A lone aspartate stood out on an otherwise largely uncharged surface of the target, a nuclear transport factor 2 family protein from Pseudomonadota. It sat on a helix among valine, leucine and small polar residues, with a proline-bearing loop nearby. The structures below were computed, and all effects on binding are estimates that no experiment has checked.

Target sequence: MSLSIVKQFYECAAVGRFADALSLFAPDGEIVFPGPSSIPMAGRFQGSVQILSFFDTVAASLDVLQFAPERFIDGGESIAVAGRERSRVRATGLTFDVPWVQLWTVRENQIVNLADYFETDSMARAFEGRVHTK

Starting binder, a 71-residue miniprotein: MPYDEEIVEIFRELFRKYREKGLDDPKRLQEFFREFPDVVRERFPDLSEEELLDIYRYFRDEFEEIKRELQ

Predicted complex (target, then binder):
């Protein structure tokens, strides 16, 4: 079941078992993460090596204070998950707190795509060391 | 060092490239570790994905020791 694969990913990620999380991806699977270049994990990560580097970048960059998948929408091979994240950027000490949507594509019990969607400005400001004045 | 000196030389070349920008910056470190396996694959096109993953993990896990040895 595609939903169970997505839930397994969140269980692995929550406890830092990134080798197990990586194993859920197809060998040519990919992650797409939005934002400008000031967000170090922004971009397209295709294949096992790049996906592992994405997980490593997140772990090195962020102190995750809360990561909450809140709503699962089961579309068969397409799974949408809405949630919220509050994290501190380790290098700047600044926090961001954003709702997100993650769109998963699962085929043959392997994740072939994870695309992240959220408003990226507050995360970018936190990485850039800017206290927001808007 | 369990890896061929040519792979170590790739690491060394990229370390020099990125040293000027500061490898303490997570963005620069991500760029380094994104580029390193791509260059290894280019120079060793017959490596399997599993072999490349092992190389990536080794240099990631031993990064500080290898960095110190290269200075």
């Amino acid at each position: 079941m595609s939903l169970s694969i997505v839930k397994q990913f969140y269980e692995c990620a929550a406890v830092g078992r990134f080798a197990d999380a990586l194993s859920l991806f197809a060998p040519d699977g990919e992650i797409v993460f939005p934002g400008p270049s000031s967000i170090p994990m922004a971009g397209r990560f295709q294949g096992s090596v790049q996906i592992l580097s994405f997980f490593d970048t997140v772990a090195a960059s962020l102190d995750v204070l809360q990561f909450a998948p809140e709503r699962f929408i089961d579309g068969g091979e397409s799974i949408a998950v809405a949630g919220r994240e509050r994290s501190r950027v380790r290098a700047t000490g600044l926090t961001f707190d954003v709702p997100w949507v993650q769109l998963w594509t699962v085929r043959e019990n392997q994740i072939v795509n994870l695309a992240d969607y959220f408003e990226t400005d507050s995360m970018a400001r936190a990485f850039e060391g800017r206290v927001h004045t808007k | 060092m369990p890896y061929d000196e040519e792979i170590v030389e790739i690491f060394r070349e990229l370390f020099r490239k990125y040293r000027e920008k500061g490898l303490d910056d997570p963005k620069r470190l991500q760029e380094f570790f994104r580029e390193f396996p791509d260059v290894v694959r280019e120079r060793f096109p017959d490596l399997s994905e599993e072999e490349l993953l092992d190389i990536y993990r080794y240099f990631r896990d031993e990064f500080e020791e290898i960095k110190r040895e290269l200075q």

The binder faced the target with its second and third helices. From helix 2, Lys27 and Gln30 reached the target's loop at Ser37 and Pro40, while Arg34 met target Gln50. From helix 3, Leu53 and Tyr56 lay against target Val49 and Leu52, and both Tyr56 and Arg60 engaged the aspartate, Asp56. Each variant was made from the current lead, initially this design, and compared with it.

## Variant 1: neutral amides

D38Q+R60N was predicted to diminish binding sharply. Binder Asp38 had only grazed target Gln50, whereas Arg60 had formed a salt bridge with target Asp56. Asparagine is too short and lacks the charge to reproduce that pairing, a plausible cause, although the variant could not be placed reliably on the target.

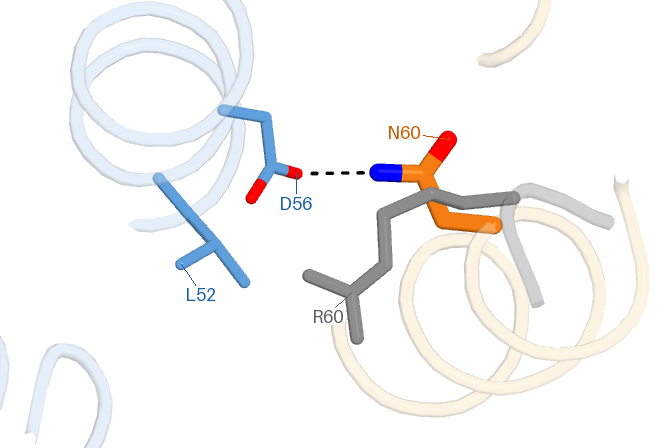
R60N is shown near target Leu52 and Asp56, with the old side chain in gray, the new one in orange and target residues in blue. Dashes in these pictures mark polar contacts in a single prediction; the description keeps to bonds found in a majority of the models.

## Variant 2: four rings

With Q30H+R34Y+E49Y+L53F, the modelled interaction got much weaker, and no dependable pose emerged. Binder Glu49 had hydrogen-bonded to the backbone of target Ser48 and Val49, and Leu53 had nestled among target Leu22, Val49 and Leu52. Rings at four contact positions may have crowded the interface, but their effects could not be separated.

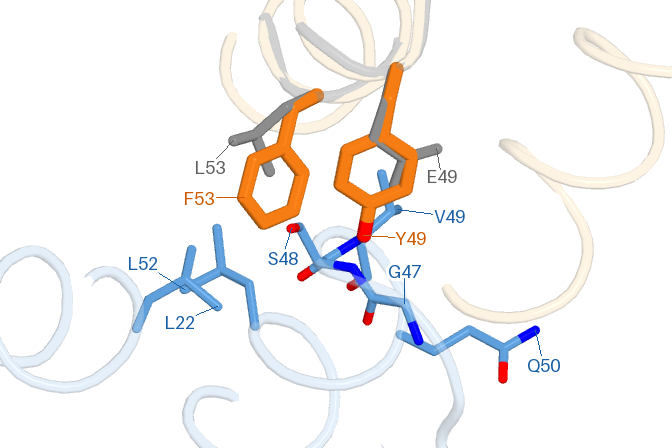
L53F and E49Y are overlaid on the earlier design's pose, near target Leu22, Ser48, Val49 and Leu52.

## Variant 3: positions 27 and 57

K27R+R57I was expected to help, and it became the current lead. On helix 3, Arg57 had hardly reached target Leu52, but isoleucine packed against it, a natural pairing of aliphatic side chains. Binder Arg27 rested on target Pro40, whereas the lysine had contacted Ser37. Binder Pro26 and Phe33 also gained contacts, with target Ser61 and Asp56 respectively. Either mutation could have supplied the benefit.

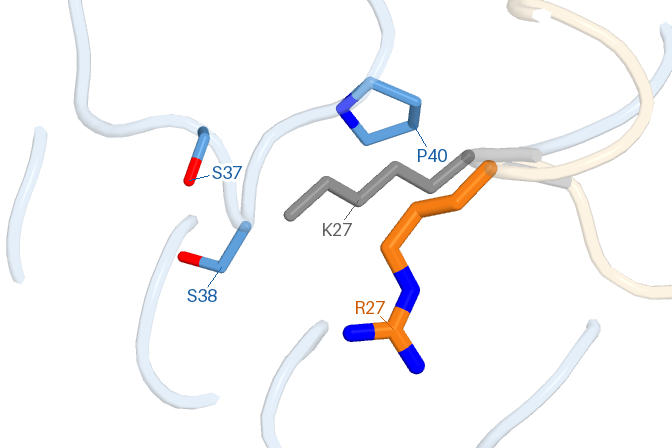
K27R is shown beside target Ser37, Ser38 and Pro40.

## Variant 4: an acid and a leucine isomer

F33E+L53I was expected to hurt badly and left the binder's placement uncertain. Binder Phe33 had lain against target Asp56, so glutamate there might have set like charges together. Isoleucine at 53 kept the hydrophobicity, but it branches closer to the backbone and may have fitted less well around target Val49 and Leu52.

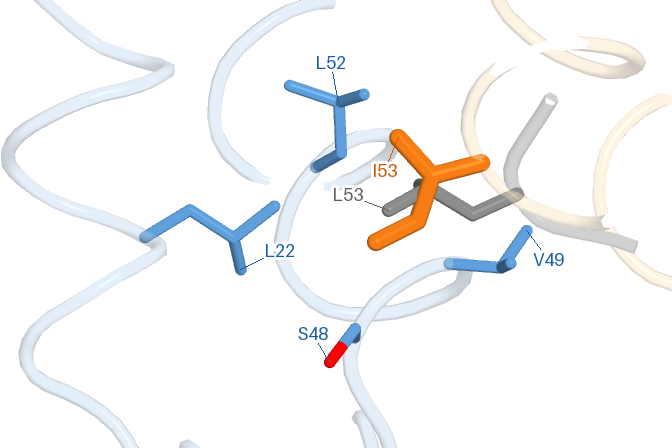
L53I is shown with target Leu22, Ser48, Val49 and Leu52.

## Variant 5: lysine and histidine

The modelled interaction became far weaker with R34K+Y56H, which yielded no trustworthy complex. Binder Arg34 had hydrogen-bonded to the backbone of target Arg44. Tyr56 had done two jobs, covering target Val49, Leu52 and Ser53 while hydrogen-bonding to Asp56. A smaller, more polar histidine probably could not do both.

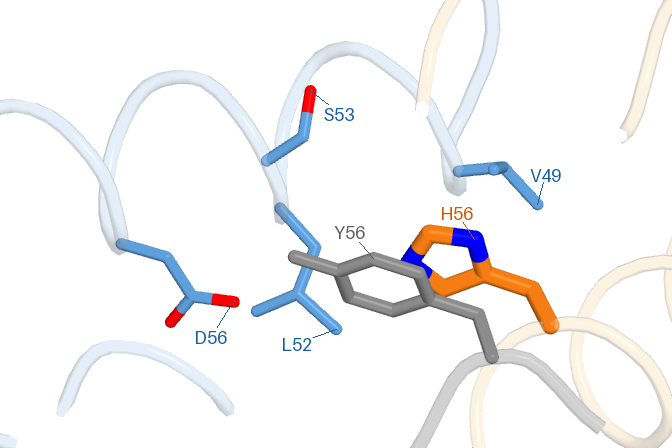
Y56H is shown against target Val49, Leu52, Ser53 and Asp56.

## Variant 6: positions 34 and 49

R34M+E49L was predicted to diminish binding greatly. Both mutations removed side chains that had hydrogen-bonded to the target's backbone, binder Arg34 at Arg44 and binder Glu49 at Ser48 and Val49. Methionine and leucine cannot replace such bonds, but without a credible pose it remained unclear whether that mattered.

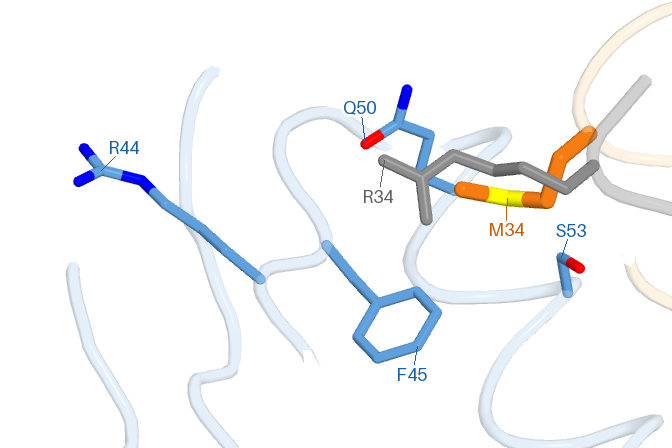
R34M is shown near target Arg44, Phe45, Gln50 and Ser53.

## Variant 7: methionine and glycine

For P26M+Y56G, the modelled interaction got much weaker, with no well-defined binding arrangement. Binder Pro26 had touched target Ser61 and Ala91. Glycine at 56 removed the whole tyrosine side chain and could also have loosened helix 3, making it the likelier culprit.

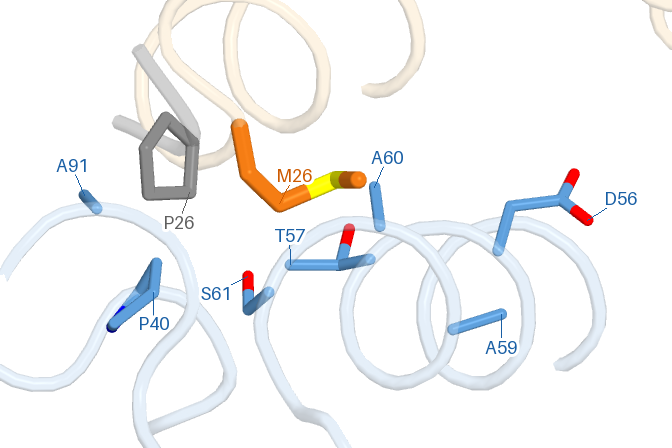
P26M is laid onto the earlier design's pose, near target Pro40, Ala60, Ser61 and Ala91.

## Variant 8: changes across three helices

K17L+Q30N+L53E+I55L was expected to hurt severely, and its docking was unresolved. Binder Lys17 and Ile55 had made no persistent target contact. Shortening Gln30 risked its hydrogen bond to the backbone of target Pro40, while Glu53 put a charge where leucine had met target Leu22, Val49 and Leu52. Burying a carboxylate among such residues is usually costly.

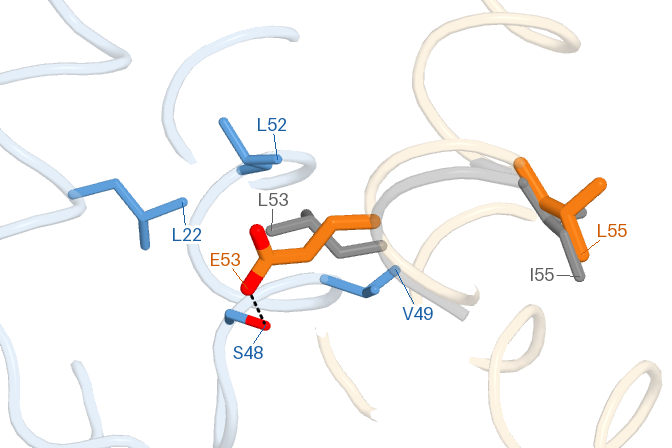
L53E and I55L are shown in the region of target Leu22, Ser48, Val49 and Leu52.

## Variant 9: aliphatic residues in helix 2

R28L+P37I was predicted to boost binding substantially, and both mutations were carried forward. Binder position 28 made no lasting target contact before or after, and Ile37 packed on target Val49 as the proline had. Elsewhere, binder Gln30 traded its packing on target Pro40 for Phe45 and gained a hydrogen bond to Thr57. Binder Pro26 moved from target Ala91 to Ala60, and Phe33 left target Asp56. Replacing a proline within helix 2 may have let the helix settle differently, though Leu28 could also have contributed.

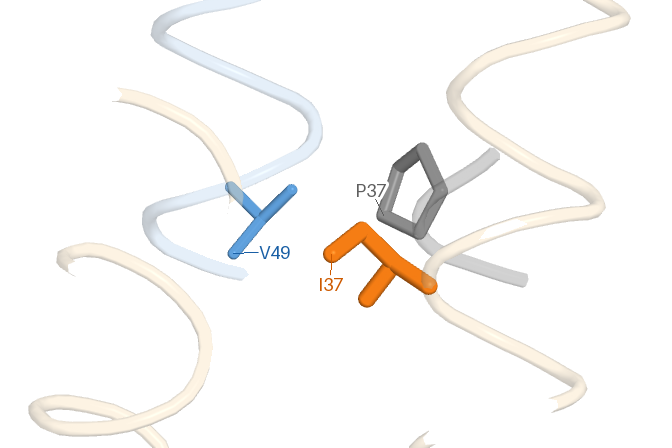
P37I is shown next to target Val49.

## Variant 10: flexible side chains

R34K+L53M made the modelled interaction far weaker. Binder Lys34 lost arginine's hydrogen bond to the backbone of target Arg44 and only brushed Gln50. Met53 still touched target Ser48, Val49 and Leu52, but no longer Leu22. Both positions thus kept their chemical class while losing packing, which suggested that shape mattered.

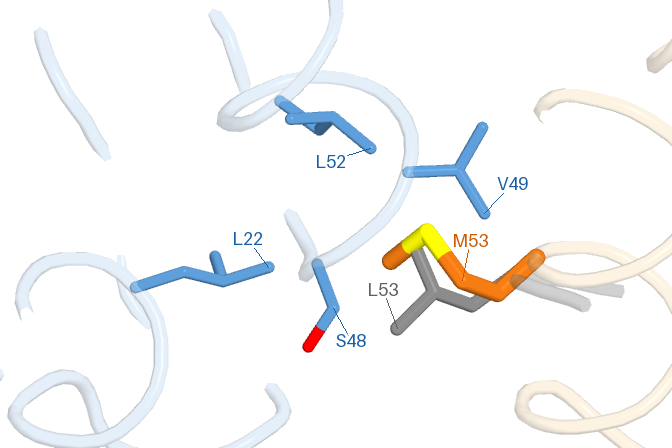
L53M is shown among target Leu22, Ser48, Val49 and Leu52.

## Variant 11: glutamine and phenylalanine

R34Q+Y56F was expected to hurt considerably. Binder Phe56 preserved the ring's packing on target Val49, Leu52 and Ser53 but had no hydroxyl for Asp56. Gln34 stayed on target Gln50 without bonding to the Arg44 backbone. Binder Gln30 also lost its bond to target Pro40, and Leu53 its contact with target Leu52. The missing hydroxyl was an attractive explanation, but it was not tested alone.

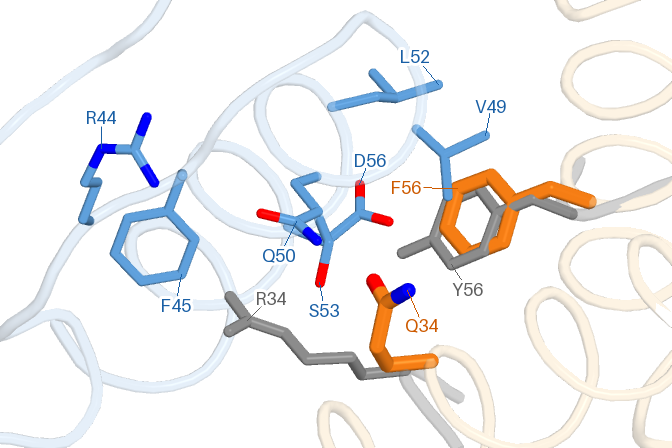
Y56F and R34Q are shown with target Arg44, Val49, Gln50, Leu52, Ser53 and Asp56.

## Variant 12: positions 27 and 37

Binding was predicted to diminish with R27M+I37T. In the current lead, binder Arg27 hydrogen-bonded to the backbone of target Ser37; methionine offered only packing, on Ser38 and Pro40. Thr37 still met target Val49, but with a more polar surface than isoleucine, perhaps a poorer match. Binder Glu49 regained backbone bonds to target Ser48 and Val49, evidently without making up the difference.

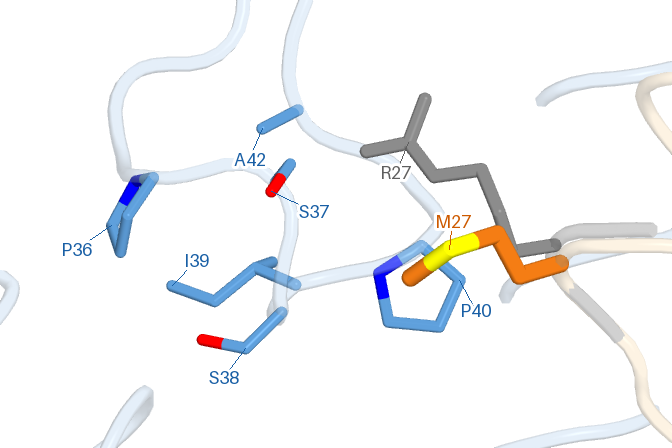
R27M is shown along the target loop containing Ser37, Ser38 and Pro40.

## Variant 13: one contact position and three others

F15Y+Q30R+E51D+E62Q left the modelled interaction essentially unchanged, and the current lead was kept. Binder positions 15, 51 and 62 had no stable target contacts. Arg30 retained glutamine's hydrogen bond to the backbone of target Pro40 and its packing on Phe45, while touching Thr57 without bonding to it. The position appeared to tolerate a longer, charged donor.

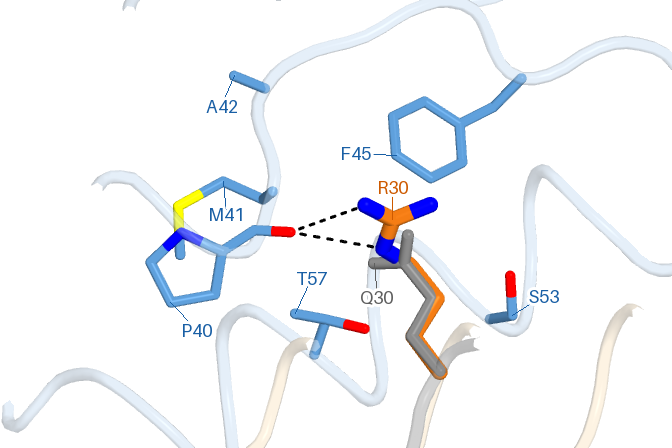
Q30R is shown near target Pro40, Phe45 and Thr57.

## Variant 14: positions 37, 56, 57 and 60

I37F+Y56F+I57M+R60S was predicted to diminish binding steeply, and no convincing complex was found. It removed both the tyrosine hydroxyl and the arginine charge that had engaged target Asp56. It also replaced the isoleucines lying on target Val49 and Leu52, so polar and nonpolar contacts were put at risk together.

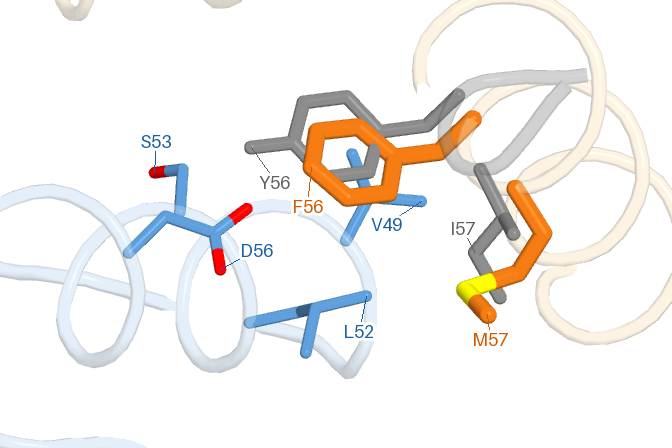
Y56F and I57M are shown near target Val49, Leu52, Ser53 and Asp56.

## Variant 15: tyrosine and leucine in helix 2

The modelled interaction got much weaker with R27Y+Q30L. Binder Tyr27 lay on target Pro40 and Ser61, without the bond to Ser37. Leu30 could not donate a hydrogen bond to the target's Pro40 backbone and lay on Asp56 and Thr57 instead of Phe45. Binder Arg34 lost its contacts too, suggesting that helix 2 had shifted. Renewed backbone bonds from binder Glu49 did not compensate.

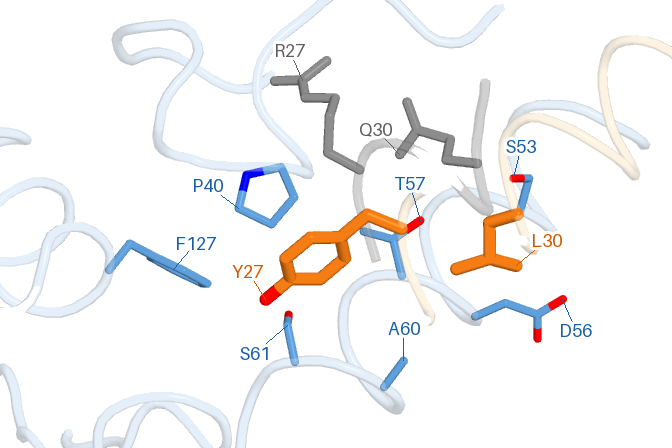
Q30L and R27Y are shown with target Pro40, Asp56, Thr57 and Ser61.

## Variant 16: larger rings in helix 3

Q30M+L53F+Y56W+R60K was expected to hurt greatly and gave no reliable pose. Binder Phe53 and Trp56 added bulk over target Val49 and Leu52, possibly more than would fit. Met30 lacked a donor for the target's Pro40 backbone, and Lys60 kept the charge but not arginine's geometry opposite target Asp56.

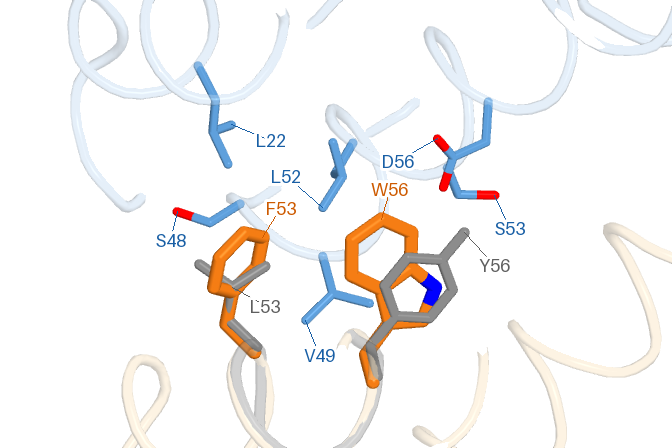
L53F and Y56W are superimposed on the earlier design's pose, by target Leu22, Val49, Leu52 and Asp56.

## Variant 17: positions 4, 30, 34 and 51

D4P+Q30K+R34L+E51D was predicted to boost binding and became the current lead. Binder positions 4 and 51 made no sustained target contact. Lys30 kept the bond to the target's Pro40 backbone and the packing on Phe45, but not the bond to Thr57. Leu34 gave up the bond to the target's Arg44 backbone and packed on both Gln50 and Ser53. That bond was therefore dispensable here, and the earlier losses with position 34 mutations may have reflected side-chain shape or the accompanying changes. No single mutation could be credited.

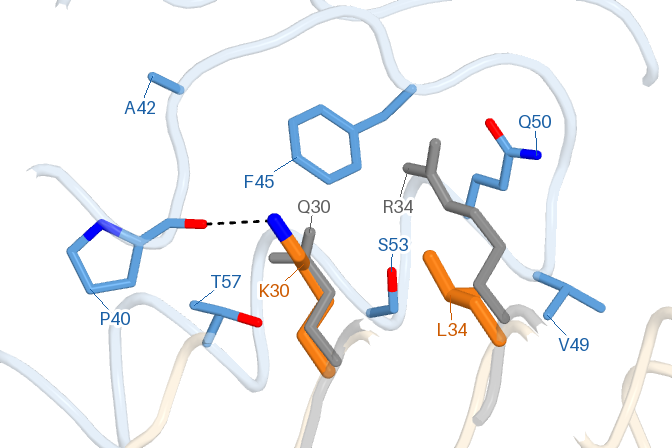
Q30K and R34L are shown with target Pro40, Phe45, Gln50, Ser53 and Thr57.

## What the predictions favored

Variant 17 was the best design overall, combining its own mutations with K27R+R57I and R28L+P37I. Its interface was modelled with confidence, and its predicted binding was far stronger than that of the starting design.

Final binder: MPYPEEIVEIFRELFRKYREKGLDDPRLLKEFFLEFIDVVRERFPDLSEEDLLDIYIYFRDEFEEIKRELQ

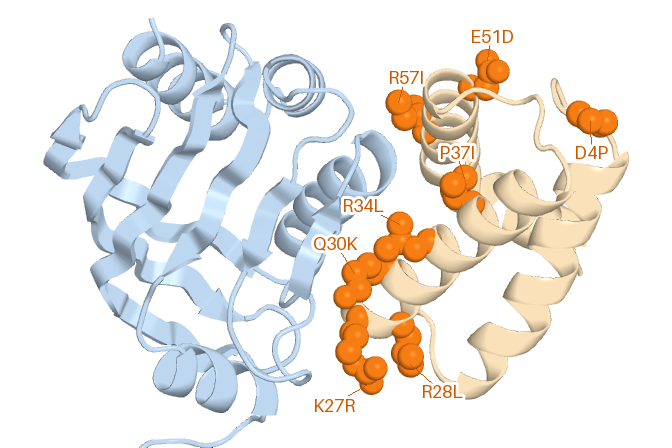
The final complex is shown with the target in pale blue, the binder in pale orange and side chains that differ from the start as orange spheres.

The predictions favored aliphatic cover for the target's Leu22, Val49 and Leu52, supplied by binder Ile37, Leu53 and Ile57. At target Asp56, they favored a hydrogen bond from Tyr56, whose ring also covered Val49 and Leu52, and a salt bridge from Arg60. Every variant altering binder position 53, 56 or 60 was predicted to bind far more weakly, though each carried other mutations.

Along helix 2, the models favored Pro26 and Arg27 against target Pro40, and accepted leucine at 34 against target Gln50 and Ser53. Position 30 suited a long hydrogen-bond donor, whether glutamine, arginine or lysine, able to reach the target's Pro40 backbone and rest on Phe45. The changes to avoid, on these predictions, were a short or nonpolar residue at 30, a charge or altered shape at 53, and loss of the hydroxyl or guanidinium group facing target Asp56.